# Side-chain changes in a minibinder against a Tannerella forsythia DUF6633 protein

The site on this DUF6633 family protein from Tannerella forsythia posed a problem of mixed chemistry. Its mostly helical surface placed leucine, isoleucine and phenylalanine side chains among acidic, basic and amide groups. A binder had to cover the greasy parts without stranding their polar neighbors away from water or a partner.

Target sequence: MCRDEDRIFDRDQTESFPSLNRIRLAFGAETSETLVFLHLKDFCNAEGIKNYNPIQMQDIGEVITSEYGFINVGELAVFFRKLKAGKYGRTFGNSLQCTAITGALNEFLAYRSREIDRIEQRKREAERNKLFEIKEQTDQKQ

Starting minibinder, 79 residues: MSKEEKLKERIAEAAIKVIAKLKKLVGEIDEKNVEKIKKEAEKMSLKELRKKIFELSQKIDVKKKDEFPEIISEEVKKI

Predicted complex (target, then binder):
């Protein structure tokens, strides 16, 4: 099943998934920071993380908005889903640390790059197959 | 309208609904006042909404509650 997730990483589908930078520029940093805050609160609740500081929550939202603003809203959701699934091997214990979140996010960027490359490869393969079909039709003799 | 403007509205709506649900959970309101609280929250800035969510989260009993994760997760999924 080809999934909506492939569209999130498709560079030809940028209009469907605005980046955090685009949201920040359109509606101010508070809008982007609030989206990150909601995802982060959801993560902390799901993991039972209770030893956190409101300054840390604000700082993480600001860091993601400013330093990772090229990520689109779909990619952000995928990241937090994978983080909840334990994909990035970070140990939070009962506390939240900005460097743990950004470290995991850097691992996600590697995954993101592989998905972008995979989708681009698929597009090139489809284009080559189309050209091959056209050539076969042209070369056919009777 | 634009997908960006709809997204901003969804973000604000999610935050407001989380506040209303958290206030119910901590016993500050009953079901009859939910819509009143939502209307009051619509006048708050996004920064104020975040502060309120954090404040309400601190009041919740620290017993591990499945309901608490569902409250926020449910609204985040709608974004």
């Amino acid at each position: 099943m080809c999934r909506d997730e492939d569209r999130i990483f498709d560079r030809d589908q940028t209009e469907s998934f605005p980046s955090l930078n685009r949201i920040r520029l359109a509606f101010g940093a508070e809008t982007s920071e609030t989206l990150v805050f909601l995802h982060l609160k959801d993560f902390c609740n799901a993991e039972g993380i209770k030893n956190y500081n409101p300054i840390q929550m604000q700082d993480i939202g600001e860091v993601i908005t400013s330093e990772y603003g090229f990520i689109n809203v779909g990619e952000l959701a995928v990241f937090f889903r994978k983080l909840k699934a334990g994909k990035y091997g970070r140990t939070f214990g009962n506390s939240l640390q900005c460097t743990a979140i950004t470290g995991a996010l850097n691992e996600f960027l590697a995954y993101r790059s592989r998905e972008i490359d995979r989708i681009e490869q698929r597009k090139r393969e489809a284009e080559r197959n189309k050209l091959f079909e056209i050539k076969e039709q042209t070369d056919q003799k009777q | 309208m634009s997908k960006e403007e709809k997204l901003k509205e969804r973000i604000a709506e999610a935050a407001i609904k989380v506040i209303a649900k958290l206030k119910k959970l901590v016993g500050e309101i009953d079901e009859k006042n939910v819509e009143k609280i939502k209307k009051e929250a619509e006048k708050m800035s996004l920064k104020e909404l975040r502060k309120k969510i954090f404040e309400l989260s601190q009041k919740i009993d620290v017993k591990k509650k499945d309901e608490f994760p569902e409250i926020i997760s449910e609204e985040v999924k709608k974004i």

All structures and binding outcomes here were predicted by computation, and none came from an experiment.

In the starting model, binder helix 1 lay over the target from P18 to L35. Helix 3 ran from target E30 past F37 to P54, and helix 4 followed the target from L38 to N45. This design served as the first lead.

## S73D

Against the current lead, the S73D variant lost on predicted affinity. Binder S73, in helix 4, had made a backbone hydrogen bond to target D42. The variant gave no reliable bound structure, so its contacts were unknown, though a new carboxylate near D42 could have been repelled.

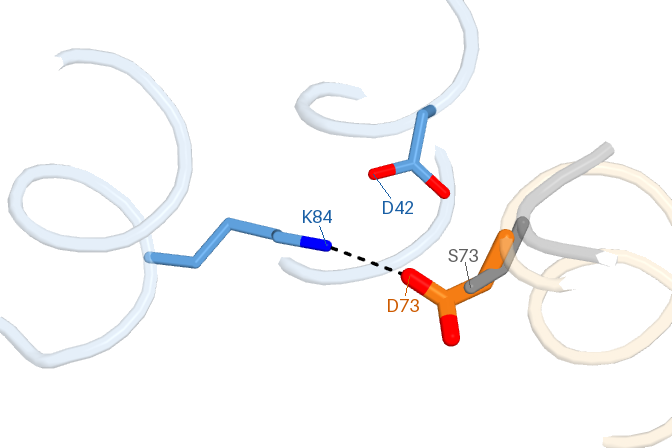
The S73D change with target D42 and K84, showing the old side chain in gray, the new one in orange and target residues in blue. Dashes in these pictures mark polar contacts in a single prediction; only those that persist from model to model count as bonds in the text.

## E4D/V76H

Relative to the current lead, E4D/V76H was predicted to bind far worse. Binder E4, in helix 1, had rested against target P18, R22 and F27 and formed a salt bridge with R22, while V76, in helix 4, covered target L38 and H39. The variant could not be placed with confidence. Aspartate may have been too short for the salt bridge, or histidine too polar and bulky beside L38.

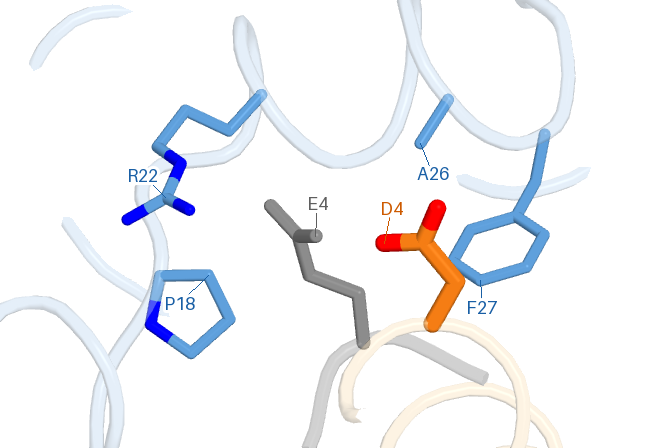
The E4D change with target P18, R22, A26 and F27.

## I72Q

The I72Q variant was expected to bind the target far less tightly than the current lead. Binder I72, in helix 4, had lain against target K41 and D42, and no dependable pose emerged for its replacement. Even charged residues have nonpolar carbons near the backbone, and isoleucine plausibly covered these better than a flexible amide could.

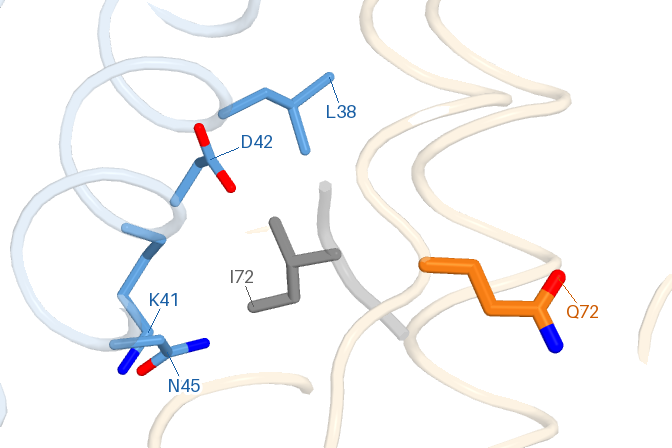
The I72Q variant laid onto the earlier design's pose, with target L38, K41, D42 and N45.

## K3A/L7I

With K3A/L7I in place, the modelled binder appeared to outbind the current lead by a wide margin. In helix 1, binder K3 had only grazed target E15 and S16, whereas A3 settled against E15 and P18. Binder I7 met the same nonpolar target residues as L7 had: P18, I23 and V73. Elsewhere, binder E4 gained contact with target A26, while binder L46 and P69 eased off target E30 and N45, respectively.

The small alanine may have let the helix sit closer, and the branching of isoleucine may have suited the patch better, but their shares could not be separated. Both changes were carried forward.

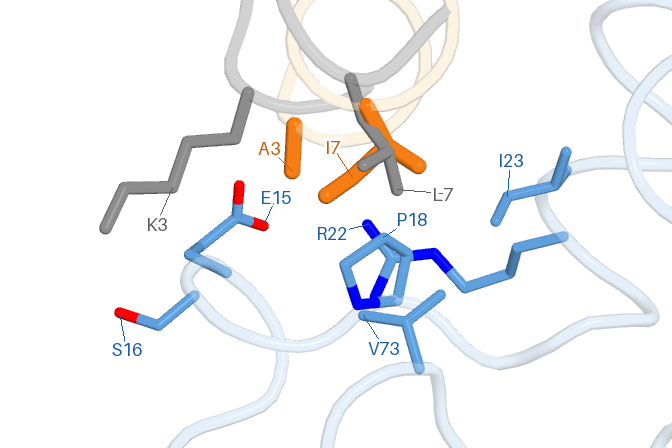
The L7I and K3A changes with target E15, S16, P18, R22, I23 and V73.

## I79S

The computed effect of I79S on binding, judged against the current lead, was a large reduction. Binder I79, the last residue of the chain, had leaned on target L35. The serine variant had no trustworthy pose. A small hydroxyl side chain would shield leucine poorly, which suggested that even this terminal residue supplied useful hydrophobic contact.

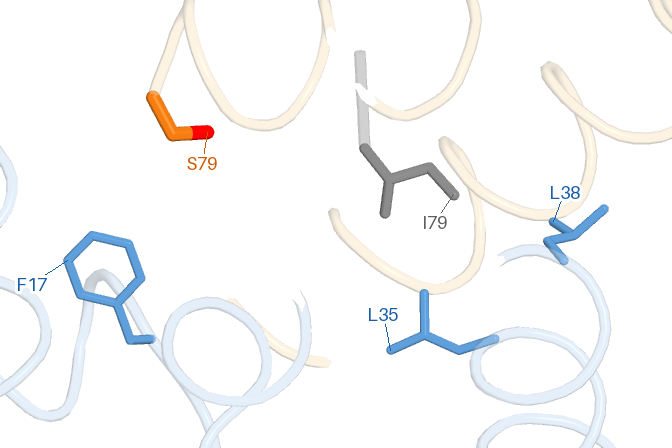
The I79S variant laid onto the earlier design's pose, with target F17, L35 and L38.

## R50M/F68W

Judged against the current lead, the R50M/F68W variant's predicted hold on the target was much looser. Binder R50, in helix 3, had hydrogen-bonded to target T34, Q58 and the backbone of E30. M50 kept the packing against target T34 and F37 but made none of those bonds. In helix 4, W68 touched target N45 as F68 had. Binder K47 also traded its salt bridge with target E30 for a backbone hydrogen bond, and binder L46 regained contact with E30.

Losing the arginine's hydrogen bonds seemed the likelier cause, although a cost from the larger tryptophan could not be excluded.

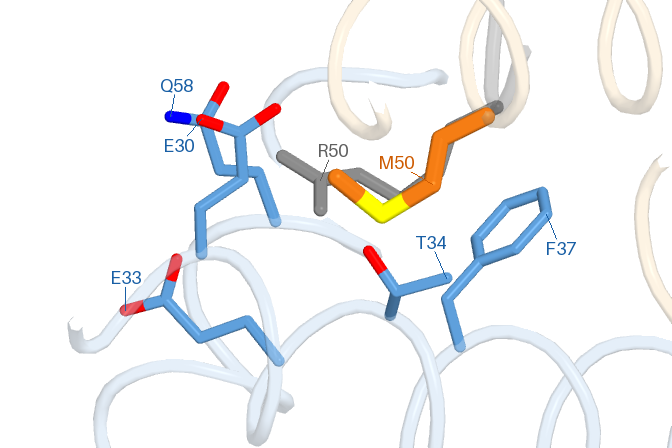
The R50M change with target E30, E33, T34, F37 and Q58.

## A3K/V76L

Against the current lead, the A3K/V76L variant lost on computed affinity. The restored binder K3 lay against target E15 and S16, giving up alanine's contact with P18. Binder L76 kept target L38 and H39 and added D42, and binder I72 picked up L38. However, binder E4 lost its packing with target R22 and A26, as did binder D61 with target K50. The added contact along helix 4 may have failed to offset a poorer seating of helix 1, though neither change was tested alone.

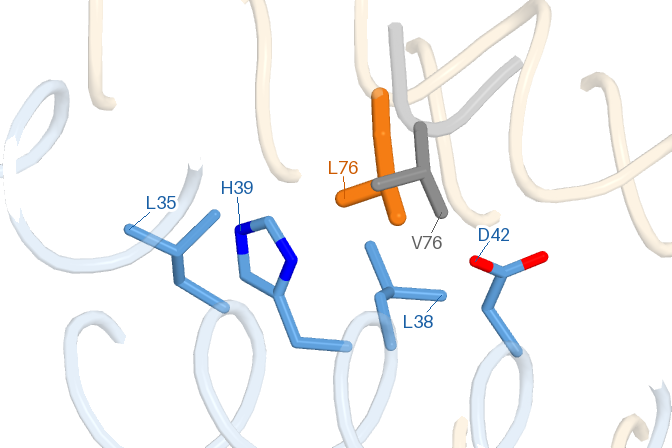
The V76L change with target L35, L38, H39 and D42.

## I72S

Relative to the current lead, I72S was predicted to bind far worse. No convincing complex remained to show what became of the binder's contacts with target K41 and D42. Both a long and a short polar residue had now fared badly here, pointing to a need for nonpolar bulk.

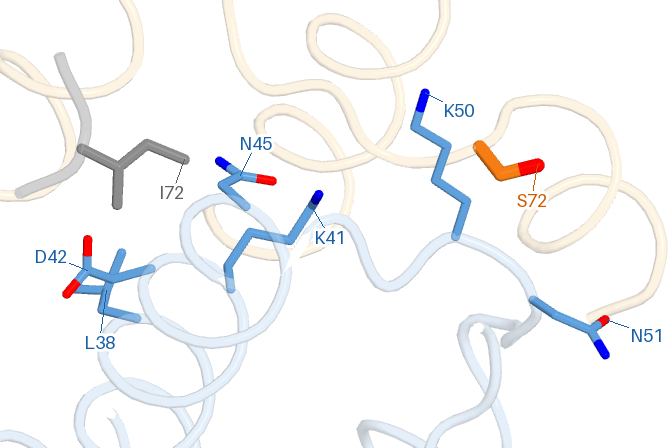
The I72S variant laid onto the earlier design's pose, with target L38, K41, D42, N45, K50 and N51.

## I7V/A15F

The I7V/A15F variant was expected to bind much less tightly than the current lead. Binder V7 still reached target P18, I23 and V73, with one carbon fewer to offer. Farther along helix 1, A15 had scarcely reached target L38, whereas F15 pressed on T34, F37 and L38. Binder L46 gained contact with target E30, and binder K47 exchanged its salt bridge to E30 for a backbone hydrogen bond. Either underfilling at position 7 or crowding at position 15 could have been responsible.

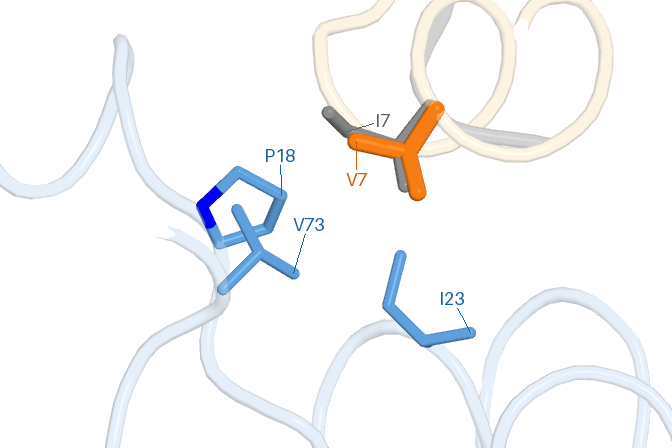
The I7V change with target P18, I23 and V73.

## A3S/E5D

With A3S/E5D in place, the binder fell far short of the current lead in predicted binding. Binder S3 made a hydrogen bond to the backbone of target E15, replacing alanine's packing against E15 and P18. Binder E5 had lain on target F27, which the shorter D5 only brushed, and binder D61 lost contact with target K50. The new bond apparently did not repay the lost packing. Serine and aspartate also favor helices less than the residues they replaced, so either might have unsettled helix 1.

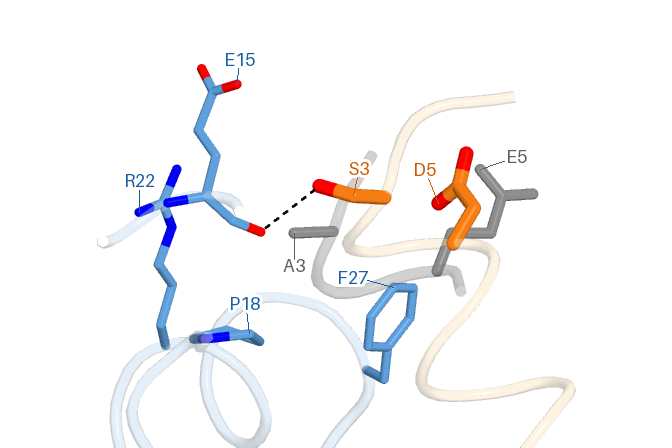
The A3S and E5D changes with target E15, P18, R22 and F27.

## I11W

The predicted effect of I11W on binding, judged against the current lead, was about neutral. Binder I11, in helix 1, had sat on target T34 and L35, but W11 met target L25 and A26 in a different binding pose. The tie therefore did not show that an indole fitted the original site. The lead kept I11.

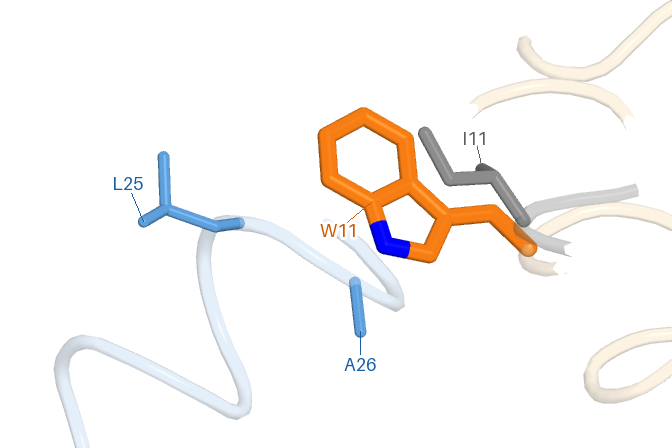
The I11W change with target L25 and A26, with the old binder laid onto the new pose.

## R50F/S73K

Judged against the current lead, the R50F/S73K variant's computed hold on the target was far looser. The model offered no credible bound arrangement. Phenylalanine could not supply binder R50's hydrogen bonds to target E30, T34 and Q58, a limitation it shared with methionine. Lysine at binder position 73 might have complemented target D42, but its own effect was impossible to read in this pair.

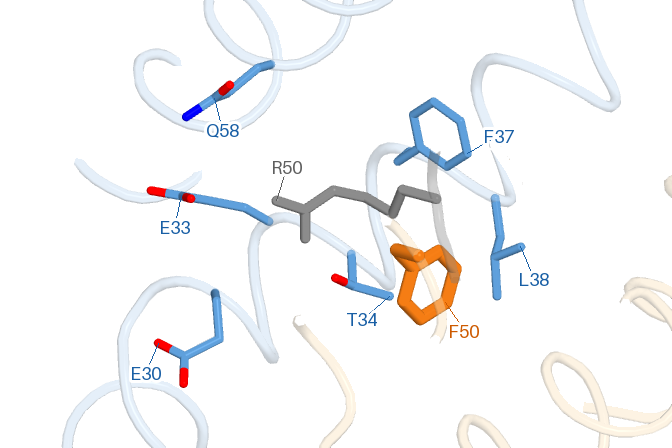
The R50F change with target E30, E33, T34, F37, L38 and Q58.

## A15F

Against the current lead, the A15F variant lost heavily on predicted affinity. Binder F15 again pressed on target T34, F37 and L38, and binder L46 and K47 rearranged around target E30 as before, at the expense of the salt bridge. Binder S57 gained a hydrogen bond to target K41, while binder D61 left target K50.

The ring added contact but probably wedged the surfaces out of their better fit. This change alone was enough for a large loss, which left the effect of the earlier I7V unresolved.

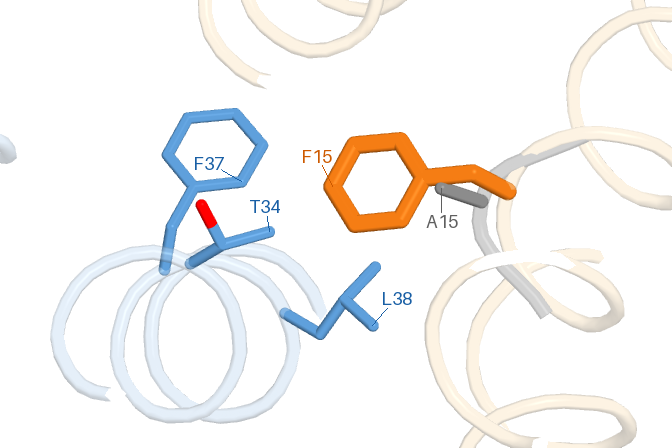
The A15F change with target T34, F37 and L38.

## P69A

Relative to the current lead, P69A was predicted to bind better. Binder P69, in helix 4, had only skimmed target D42 and N45, whereas A69 rested against N45. Binder R50 gained a salt bridge with target E33, and binder S57 a hydrogen bond to target K41. The contact of binder D61 with target K50 disappeared, as did the backbone hydrogen bond from binder S73 to target D42.

Proline lacks an amide hydrogen and constrains the backbone, so alanine may have let helix 4 settle more favorably. The change was carried forward alongside K3A/L7I.

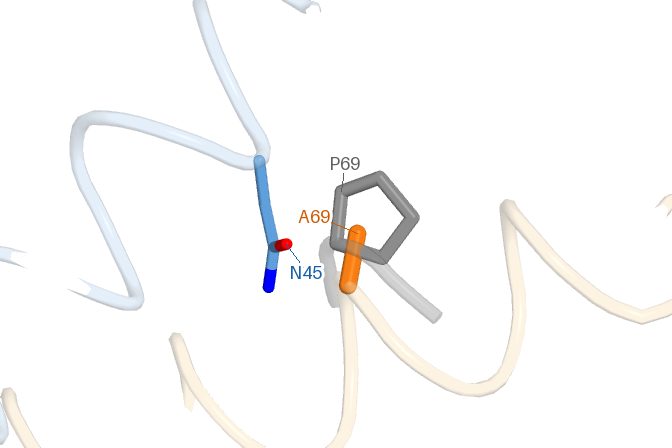
The P69A change with target N45.

## S45A

The S45A variant was expected to bind the target about as well as the current lead. Binder S45, in the loop before helix 3, had made glancing contact with target E30, and A45 had no consistent partner. The pose also differed, which made the tie hard to interpret from local contacts. The change was not kept.

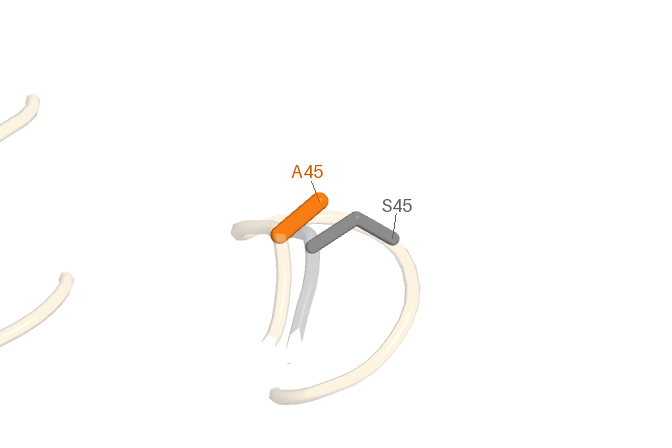
The S45A change, with the old binder laid onto the new pose and no target residue near enough to draw.

## E4L/L46R

With E4L/L46R in place, the binder appeared to match the current lead in modelled affinity. Binder E4 had contacted target R22, A26 and F27, with a salt bridge to R22, but L4 found no lasting partner. Binder L46, in helix 3, had covered target E30, T31 and T34 and made a backbone hydrogen bond to E30, whereas R46 merely grazed target L25. These losses did not explain a tie, though the variant adopted a different pose that may have compensated. Neither change was retained.

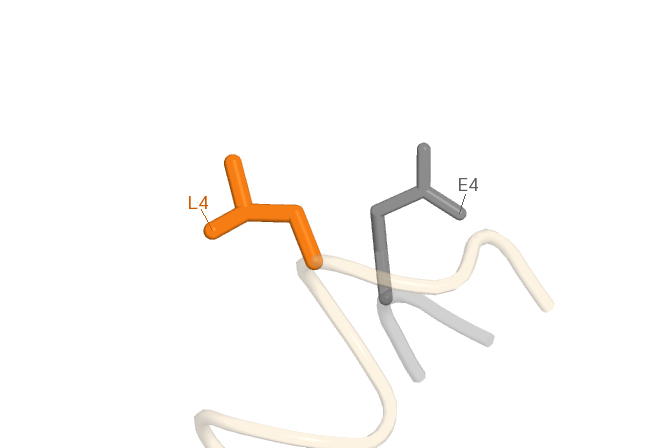
The E4L change, with the old binder laid onto the new pose and no target residue within drawing range.

## K47R

The computed effect of K47R on binding, judged against the current lead, was essentially neutral. In binder helix 3, lysine and arginine both lay against target E30 and made a backbone hydrogen bond to it. The swap preserved the charge and the long side chain, and the guanidinium group seemed to add nothing. The lead kept K47.

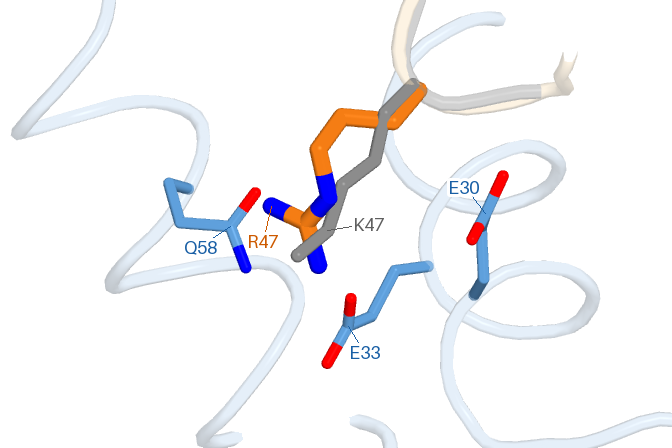
The K47R change with target E30, E33 and Q58.

## K3A/L7I/P69A and the target's preferences

The best design overall carried K3A/L7I/P69A. It was predicted to bind far better than the starting design, and its interface was modelled with confidence.

Final sequence: MSAEEKIKERIAEAAIKVIAKLKKLVGEIDEKNVEKIKKEAEKMSLKELRKKIFELSQKIDVKKKDEFAEIISEEVKKI

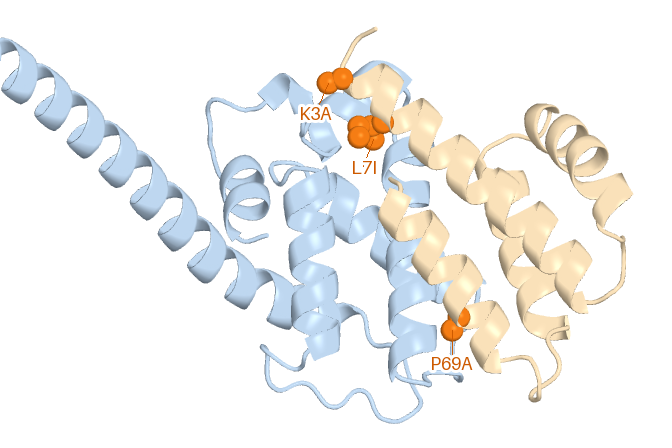
The whole final complex, with the target in pale blue, the binder in pale orange and the side chains changed by K3A/L7I/P69A as orange spheres.

On binder helix 1, the predictions favored a small alanine at position 3 together with isoleucine at 7, covering the target around P18, I23 and V73. Binder E4, E5, K8 and I11 extended that face over target R22, F27, T31 and L35. Position 15 did better with alanine than with a bulky ring, and both paired changes that shortened a glutamate to aspartate fared poorly.

On helix 3, the predictions favored arginine at 50, which could lie on target F37 while bonding to E30, E33, T34 and Q58, although it was only ever replaced alongside another change. Binder L46, I53 and F54 supplied the surrounding packing, and position 47 accepted lysine or arginine.

On helix 4 and the tail, they favored alanine over proline at 69 and isoleucine at 72 and 79, with valine retained at 76 over target L38 and H39. Polar residues at binder positions 72 and 79 and aspartate at 73 were the changes to avoid there. Across the site, predicted binding favored closely fitting nonpolar side chains around a well-bonded arginine, and extra contact alone did not ensure a gain.